# Nanobody design against a Vibrionales CENP-V/GFA domain-containing protein

Target sequence: MTNIIHTGECACGLVQLRCKDEPLRTSICHCFECQKRTGSVFGVQAKFDKEQVILDGDTTNYTRISDDGNEVKYEFCPACGTTMRLLLSTAPEIVVVPVGIFNNTEFHEPKVSIYEQRKHGWVSFECTMEHIQ

Starting nanobody (VHH), numbered sequentially rather than by an antibody scheme: EVQLQASGGGLVQPGGSLRLSCAASGISLSDVEPSWYRQAPGKQREVVATIFPLGITDYQDSVEGRFTISRDMAKNTVYLQMNSLKPEDTAVYFCNAFEIKPDFRLYWGQGTQVTVSS

Folding the sequences together gives this model.
């Protein structure tokens, strides 16, 4: 029962990502960096152990520095711009994957929503979550 | 320095129970999402249970109904009560803690062995 493979792809299909088994967790982040990265009103990301994730294809990256001085690296398709994964210097053993690349409306629902002081006021969620400002 | 100290493992027969403890120092449990993980020989580490800062819990399907994650905020300690143990629950059990923000910093404790054999 642990032989599930989650397959994700960039918009143009040149970069693909496979994740074995279930994510460690799924979360929603309303911080402005997640809003900028997605071009939308929040990010939804799944965290996997790095050994669960295989990426195929060539990516380009962008590294930003968090408010606490730690690196966050975005790996994205150079042709279409889709972000395929994020790497955190503070947690190098995990890989963060934007849920939207999986094309799966039944993907593991989030249990926590953070930075809700930045949440757009017209957004609400039906899933049961902790709501953290 | 943040430290997570897991204890309470041991040898039990199928159907038995154990209670694991993970004592945290250097960080408050109100600031993190603690989880219990397990790793059997030759297998990937897998999440077993998580308790979120405000008390929501989440369980792997194979342990739901048998295991209970809880915490004692006064002792800064997370627990995993494991009931109706099966041989397939044999593994090294680890606790960790994710800081939810700003940077999702991750802390790991040392493992404790749980062995379920007839």
């Amino acid at each position: 029962m642990t032989n599930i493979i989650h397959t994700g792809e960039c918009a143009c299909g040149l970069v693909q990502l496979r994740c074995k088994d279930e994510p460690l967790r799924t979360s929603i982040c309303h911080c402005f960096e997640c809003q900028k990265r997605t071009g939308s009103v929040f990010g939804v990301q799944a965290k996997f152990d790095k050994e669960q994730v295989i990426l195929d294809g060539d990516t380009t990256n962008y590294t930003r520095i968090s408010d606490d001085g730690n690196e966050v690296k975005y790996e994205f398709c150079p042709a279409c711009g889709t972000t395929m994964r994020l790497l955190l210097s503070t947690a190098p053993e995990i890989v963060v994957v934007p849920v939207g690349i999986f094309n799966n409306t039944e993907f593991h629902e989030p249990k926590v929503s953070i930075y809700e002081q930045r949440k757009h006021g017209w957004v609400s969620f039906e899933c049961t979550m902790e709501h953290i400002q | 320095e943040v430290q997570l100290q897991a204890s309470g493992g041991g040898l039990v027969q199928p159907g038995g129970s154990l209670r694991l403890s993970c004592a945290a120092s250097g960080i408050s449990l109100s600031d993190v999402e603690p989880s219990w993980y397990r790793q059997a020989p030759g297998k990937q580490r897998e999440v077993v249970a998580t308790i979120f800062p405000l008390g929501i819990t989440d369980y792997q399907d194979s342990v739901e109904g048998r295991f209970t994650i809880s915490r004692d905020m006064a002792k800064n300690t997370v627990y995993l009560q494991m009931n109706s143990l099966k041989p397939e629950d044999t593994a090294v059990y680890f606790c960790n803690a994710f800081e939810i923000k700003p940077d999702f910093r991750l802390y790991w404790g040392q493992g404790t062995q749980v062995t379920v054999s007839s």

All structures and outcomes here were computed, and none was measured.

## 1. N96Q and K101F

With N96Q and K101F, the binder was predicted to come out far behind the starting design. In its CDR3, Asn96 had only grazed target Arg25, while Lys101 had rested against target Tyr115 and hydrogen-bonded to the backbone of Gln133. Phenylalanine cannot make that side-chain bond, but the variant had no reliable pose, and neither change could be singled out.

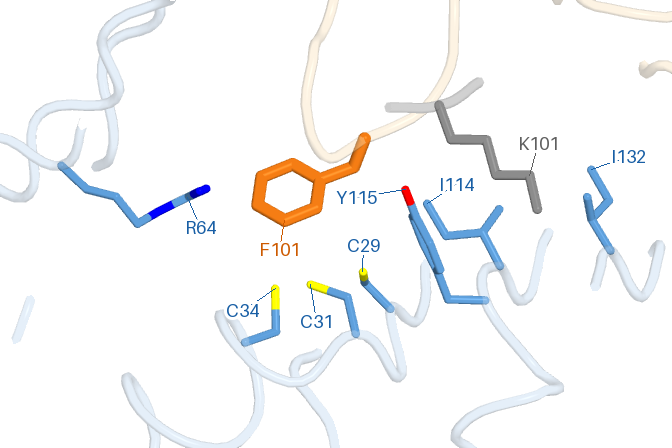
K101F near target Ile114, Tyr115 and Ile132, with the old side chain in gray, the new one in orange and target residues in blue. Throughout, dashed lines are the polar contacts of just the one model drawn; some don't hold up in repeat predictions, and the text doesn't count them.

## 2. L54K and F104Y

L54K with F104Y produced much weaker predicted binding. Leu54 in CDR2 had lain against target Glu130 and bonded to it through its own backbone, and Phe104 in CDR3 had contacted target Lys47, Leu88 and Ile114. Both changes added polarity, but without a dependable complex the cause remained open.

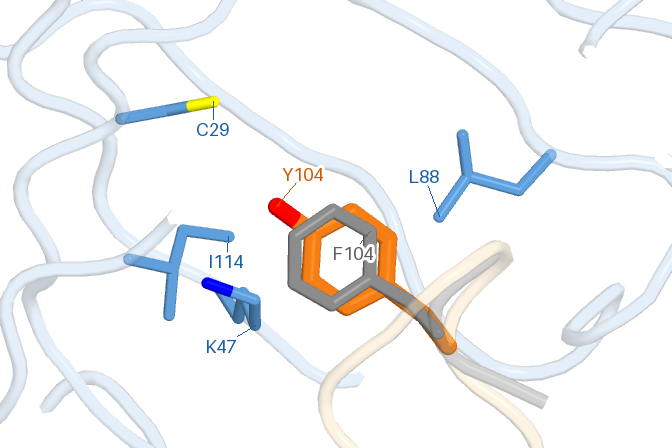
F104Y near target Lys47, Leu88 and Ile114.

## 3. E33W and K101Y

The E33W and K101Y substitutions sharply reduced predicted affinity. Glu33 in CDR1 had formed a salt bridge with target Arg25, which neutral tryptophan cannot do. Giving up that bridge, the binder's Lys101 contacts, or both may explain why the variant could not be placed with confidence.

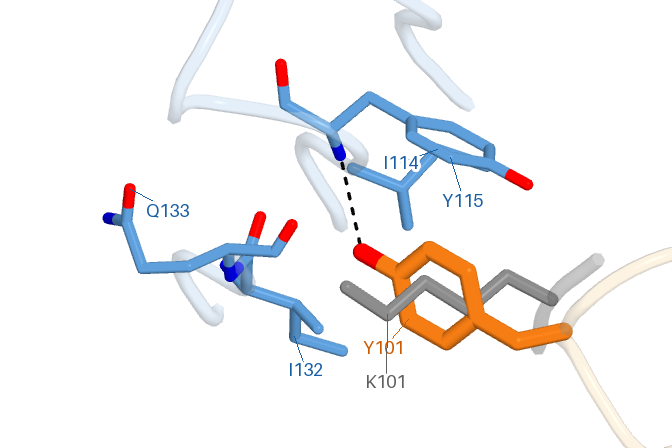
K101Y near target Ile114, Tyr115, Ile132 and Gln133.

## 4. L54F and K101G

Carrying L54F and K101G, the binder was predicted to underperform the starting design by a wide margin. One change put a rigid ring beside target Glu130, and the other removed the side chain that reached target Tyr115 and Gln133. No trustworthy pose emerged to separate their effects.

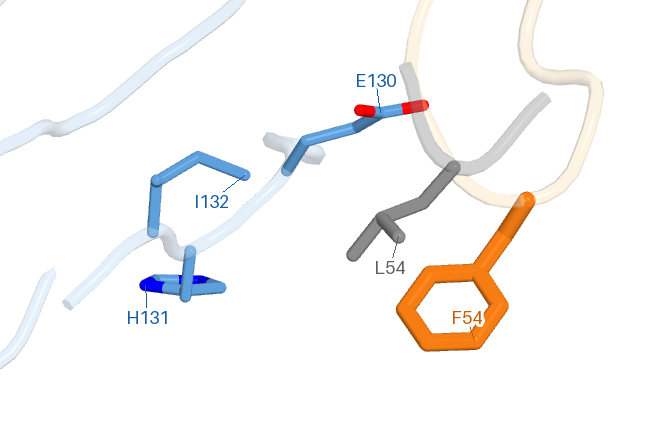
L54F near target Glu130, His131 and Ile132, with the variant laid onto the earlier design's pose.

## 5. P102G

The P102G variant was a stronger predicted binder than the starting design. Pro102 in CDR3 had only brushed target Asp68 and Tyr115, whereas Gly102 made a backbone hydrogen bond to Tyr115. Glycine has the backbone NH that proline lacks and permits more conformations, which probably let the loop settle against the target.

Elsewhere, binder Glu33 gained a salt bridge to target Lys47, and framework Tyr37 moved from target Leu24 to a hydrogen bond with Asp49. Binder Ser35 lost its bond to target Arg25. This became the best design so far.

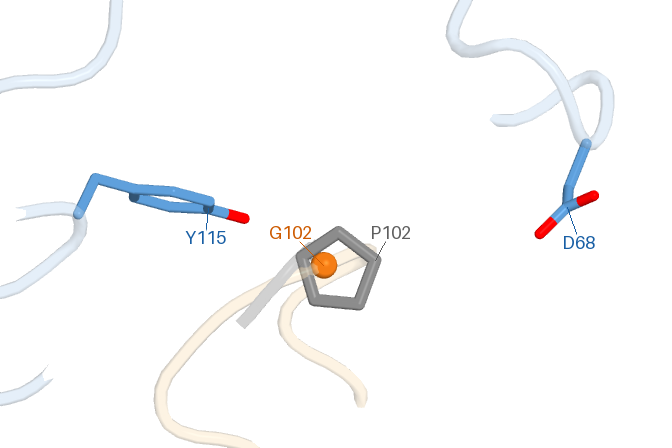
P102G near target Asp68 and Tyr115.

## 6. K101L

K101L was expected to fall behind the best design so far. The leucine made nonpolar contacts with target Ile114, Tyr115 and Ile132, but the hydrogen bond to the Gln133 backbone disappeared. The extra packing apparently did not repay that loss. Lysine offers both a long hydrocarbon stem and a charged, hydrogen-bonding tip, a combination that none of its replacements had.

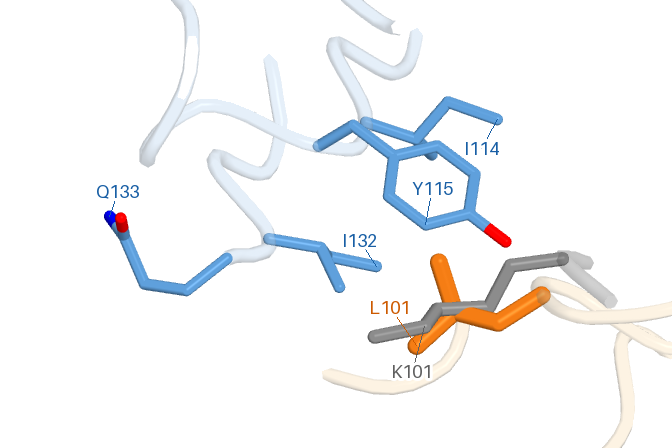
K101L near target Ile114, Tyr115, Ile132 and Gln133.

## 7. F52Q

F52Q produced far weaker modelled binding. Phe52 in CDR2 had sat against target Arg25 and Lys111, whose long, positively charged side chains can lie along an aromatic face. Flexible, polar glutamine presumably offered them no equivalent surface, and the variant had no convincing pose.

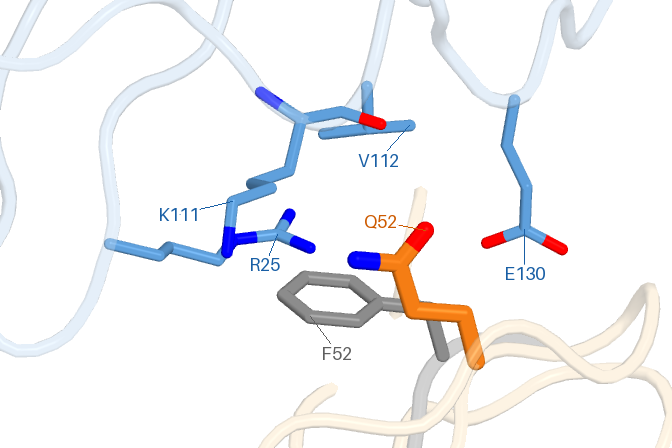
F52Q near target Arg25, Lys111, Val112 and Glu130.

## 8. D103G and L106P

Together, D103G and L106P lowered predicted affinity. In CDR3, Gly103 kept the backbone bond to target Thr90 and removed a negative charge close to target Asp68, but lost the aspartate's hydrogen bonds to Ser66 and Asn70. Pro106, lacking a backbone NH, gave up the leucine's main-chain bond with target Thr90 and its contact with Glu93, touching only Ala91.

The binder's Glu33 and Tyr37 also lost their links to target Lys47 and Asp49, respectively. The lost bonds probably outweighed any relief from charge repulsion, though each change's share was unknown.

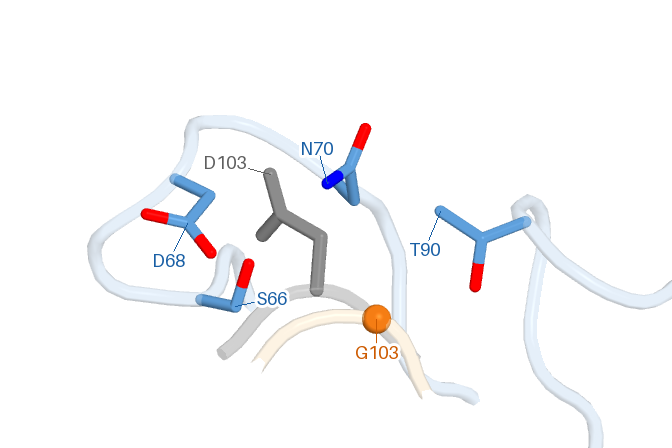
D103G near target Ser66, Asp68, Asn70 and Thr90.

## 9. P34I and R105T

With P34I and R105T, the binder was predicted to outperform the best design so far. Position 34 in CDR1 had no steady target contact as either residue. Thr105 in CDR3 still lay against target Thr90 but lacked the arginine's hydrogen bond to Asn70. Binder Asp58 and Asp103 picked up contacts with target Lys111 and Asp68, respectively.

These contacts did not clearly explain the gain. Both new residues are beta-branched and may have steadied the binder's strands, but neither was tried alone. Both were carried forward alongside P102G.

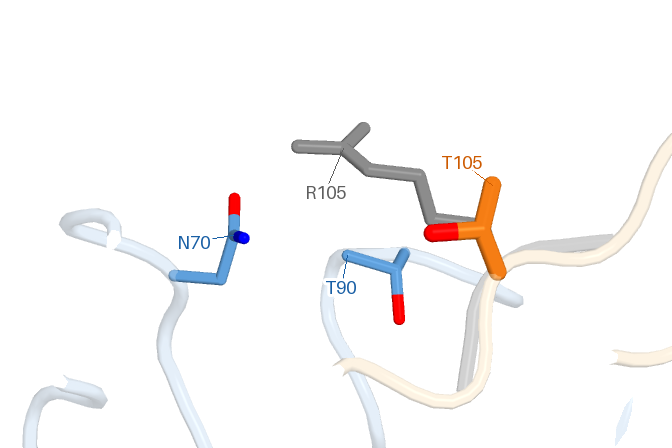
R105T near target Asn70 and Thr90.

## 10. F52W and D58N

The variant with F52W and D58N, both in CDR2, was a much weaker predicted binder. Trp52 kept the phenylalanine's contacts with target Arg25, Lys111 and Glu130 and added Val112, while Asn58 scarcely reached Lys111, which the aspartate had rested against. Losing a negative charge beside that lysine, or fitting in a bulkier ring, could have been responsible.

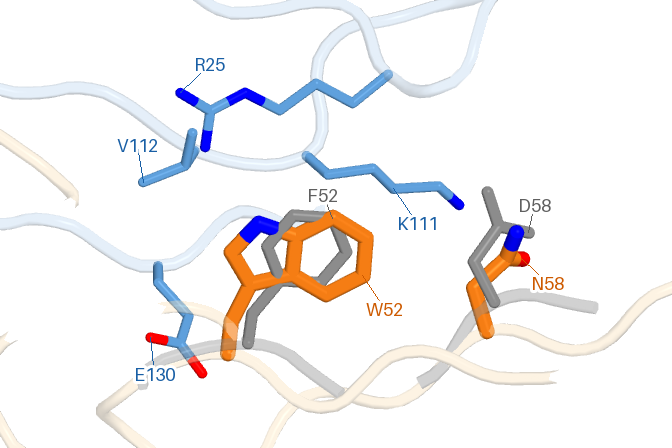
F52W and D58N near target Arg25, Lys111, Val112 and Glu130.

## 11. G102S

G102S was predicted to land far behind the best design so far. Serine retained the backbone hydrogen bond to target Tyr115, so the contacts did not account for the drop. Since glycine had also beaten proline, this CDR3 position may need a backbone shape or a close fit that any side chain hinders.

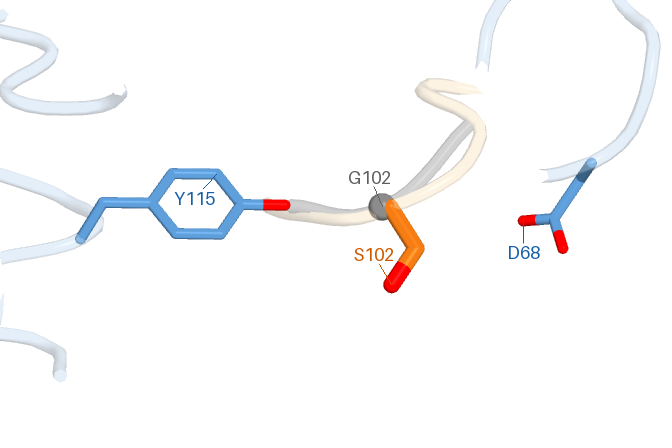
G102S near target Asp68 and Tyr115.

## 12. F104L

F104L produced a large loss in predicted binding. The backbone bond to target Thr90 survived, and the side chain traded contact with target Ile114 for Leu88. That exchange alone explained little. A broad, flat ring may fill this space or support CDR3 better than a smaller, branched side chain.

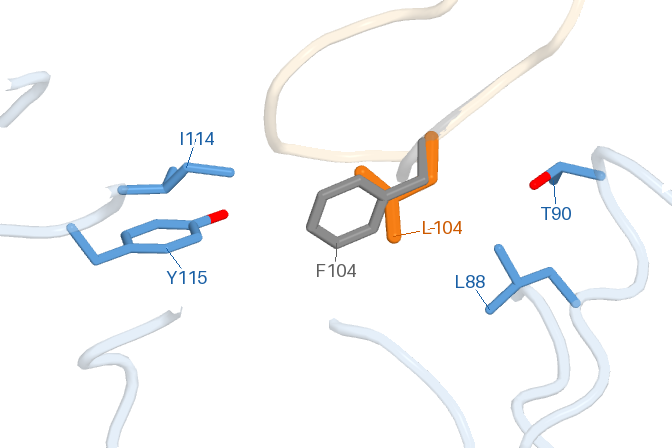
F104L near target Leu88, Thr90, Ile114 and Tyr115.

## 13. I100Q

The I100Q substitution reduced predicted affinity. Ile100 in CDR3 had nestled against target Val112 and Ile132. Glutamine kept the Ile132 contact and added a hydrogen bond to target Arg25, but left Val112. A polar amide probably suited this hydrophobic patch too poorly for the new bond to compensate.

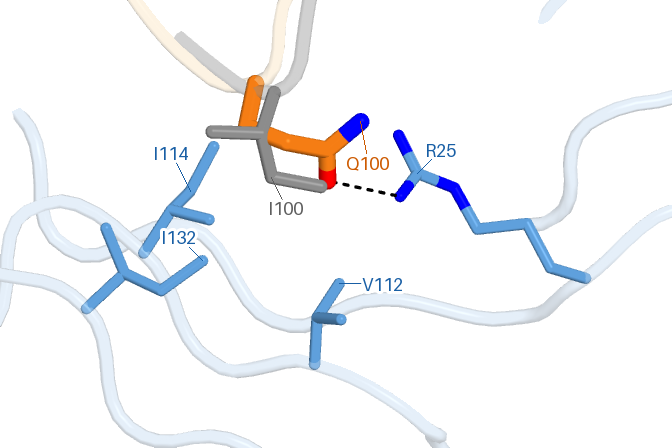
I100Q near target Arg25, Val112, Ile114 and Ile132.

## 14. I56T and F104Y

With I56T and F104Y, the binder was predicted to surpass the best design so far. Thr56 in CDR2 lost the isoleucine's contact with target Met129 but kept the backbone bond to Glu130 and added a second hydrogen bond to it, as suits a hydroxyl beside an acidic residue. Tyr104 remained bonded through its backbone to target Thr90 but no longer contacted Ile114, which binder Ile100 now reached.

The new bond was a plausible source of the gain, although the changes were not separated. F104Y had also appeared in variant 2, so that setback may have reflected L54K or the earlier background. Both I56T and F104Y were kept.

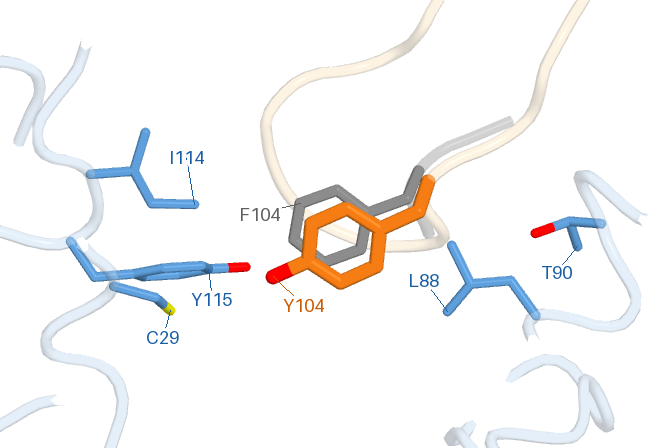
F104Y near target Leu88, Thr90, Ile114 and Tyr115.

## 15. F52D

The F52D variant was a far weaker predicted binder and had no reliable pose. A negative charge might seem to suit target Arg25 and Lys111, but aspartate is short, lacks the ring they had rested against, and would also sit near target Glu130. As with glutamine, the missing aromatic surface was the likeliest cause.

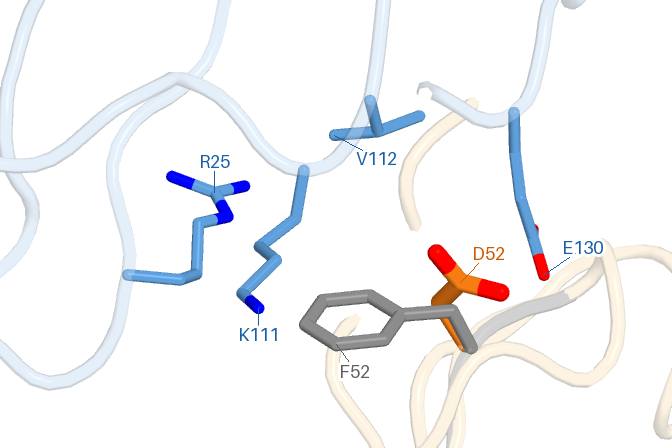
F52D near target Arg25, Lys111, Val112 and Glu130, with the variant laid onto the earlier design's pose.

## What the predictions favor

Variant 14 was the best design overall, combining P34I, I56T, P102G, F104Y and R105T. It had a confidently modelled interface and was predicted to bind far better than the starting nanobody.

Final sequence: EVQLQASGGGLVQPGGSLRLSCAASGISLSDVEISWYRQAPGKQREVVATIFPLGTTDYQDSVEGRFTISRDMAKNTVYLQMNSLKPEDTAVYFCNAFEIKGDYTLYWGQGTQVTVSS

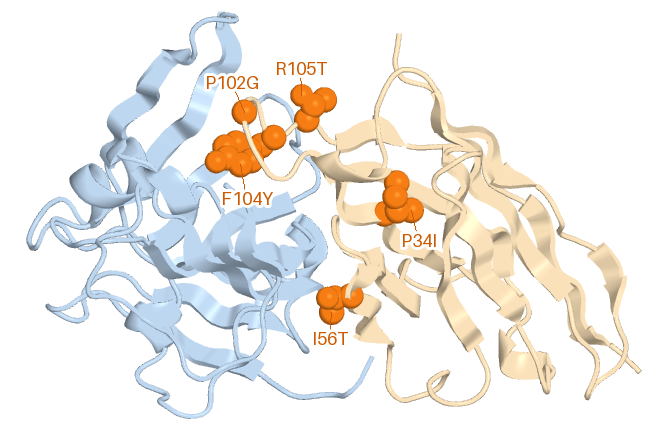
The whole final complex, with the target in pale blue, the binder in pale orange and side chains that differ from the start as orange spheres.

In CDR3, the predictions favored hydrophobic Ile100 against target Ile114 and Ile132, Lys101 reaching the target's Gln133 backbone, Gly102 bonding to target Tyr115, and an aromatic ring at position 104. The binder's backbone at 103, 104 and 106 held target Thr90, while binder Phe98 covered target Lys47, Leu88, Ala91 and Ile94.

In CDR2, they favored Phe52 against target Arg25 and Lys111, with the backbone of residues 54 to 56 bonded to target Glu130. Binder Glu33 paired with target Arg25 and Lys47, and framework Tyr37 and Trp108 bonded to target Asp49 and Glu93, respectively. Support for binder Ile34, Thr56, Tyr104 and Thr105, and for keeping Glu33, Leu54, Asp58, Asp103 and Leu106, came only from paired changes.

The predictions argued against polar replacements at binder positions 52 and 100, trading Lys101 for hydrophobic packing, a side chain at 102, and leucine at 104. An added contact was no guarantee of better predicted binding when it displaced a residue already matched to its surroundings.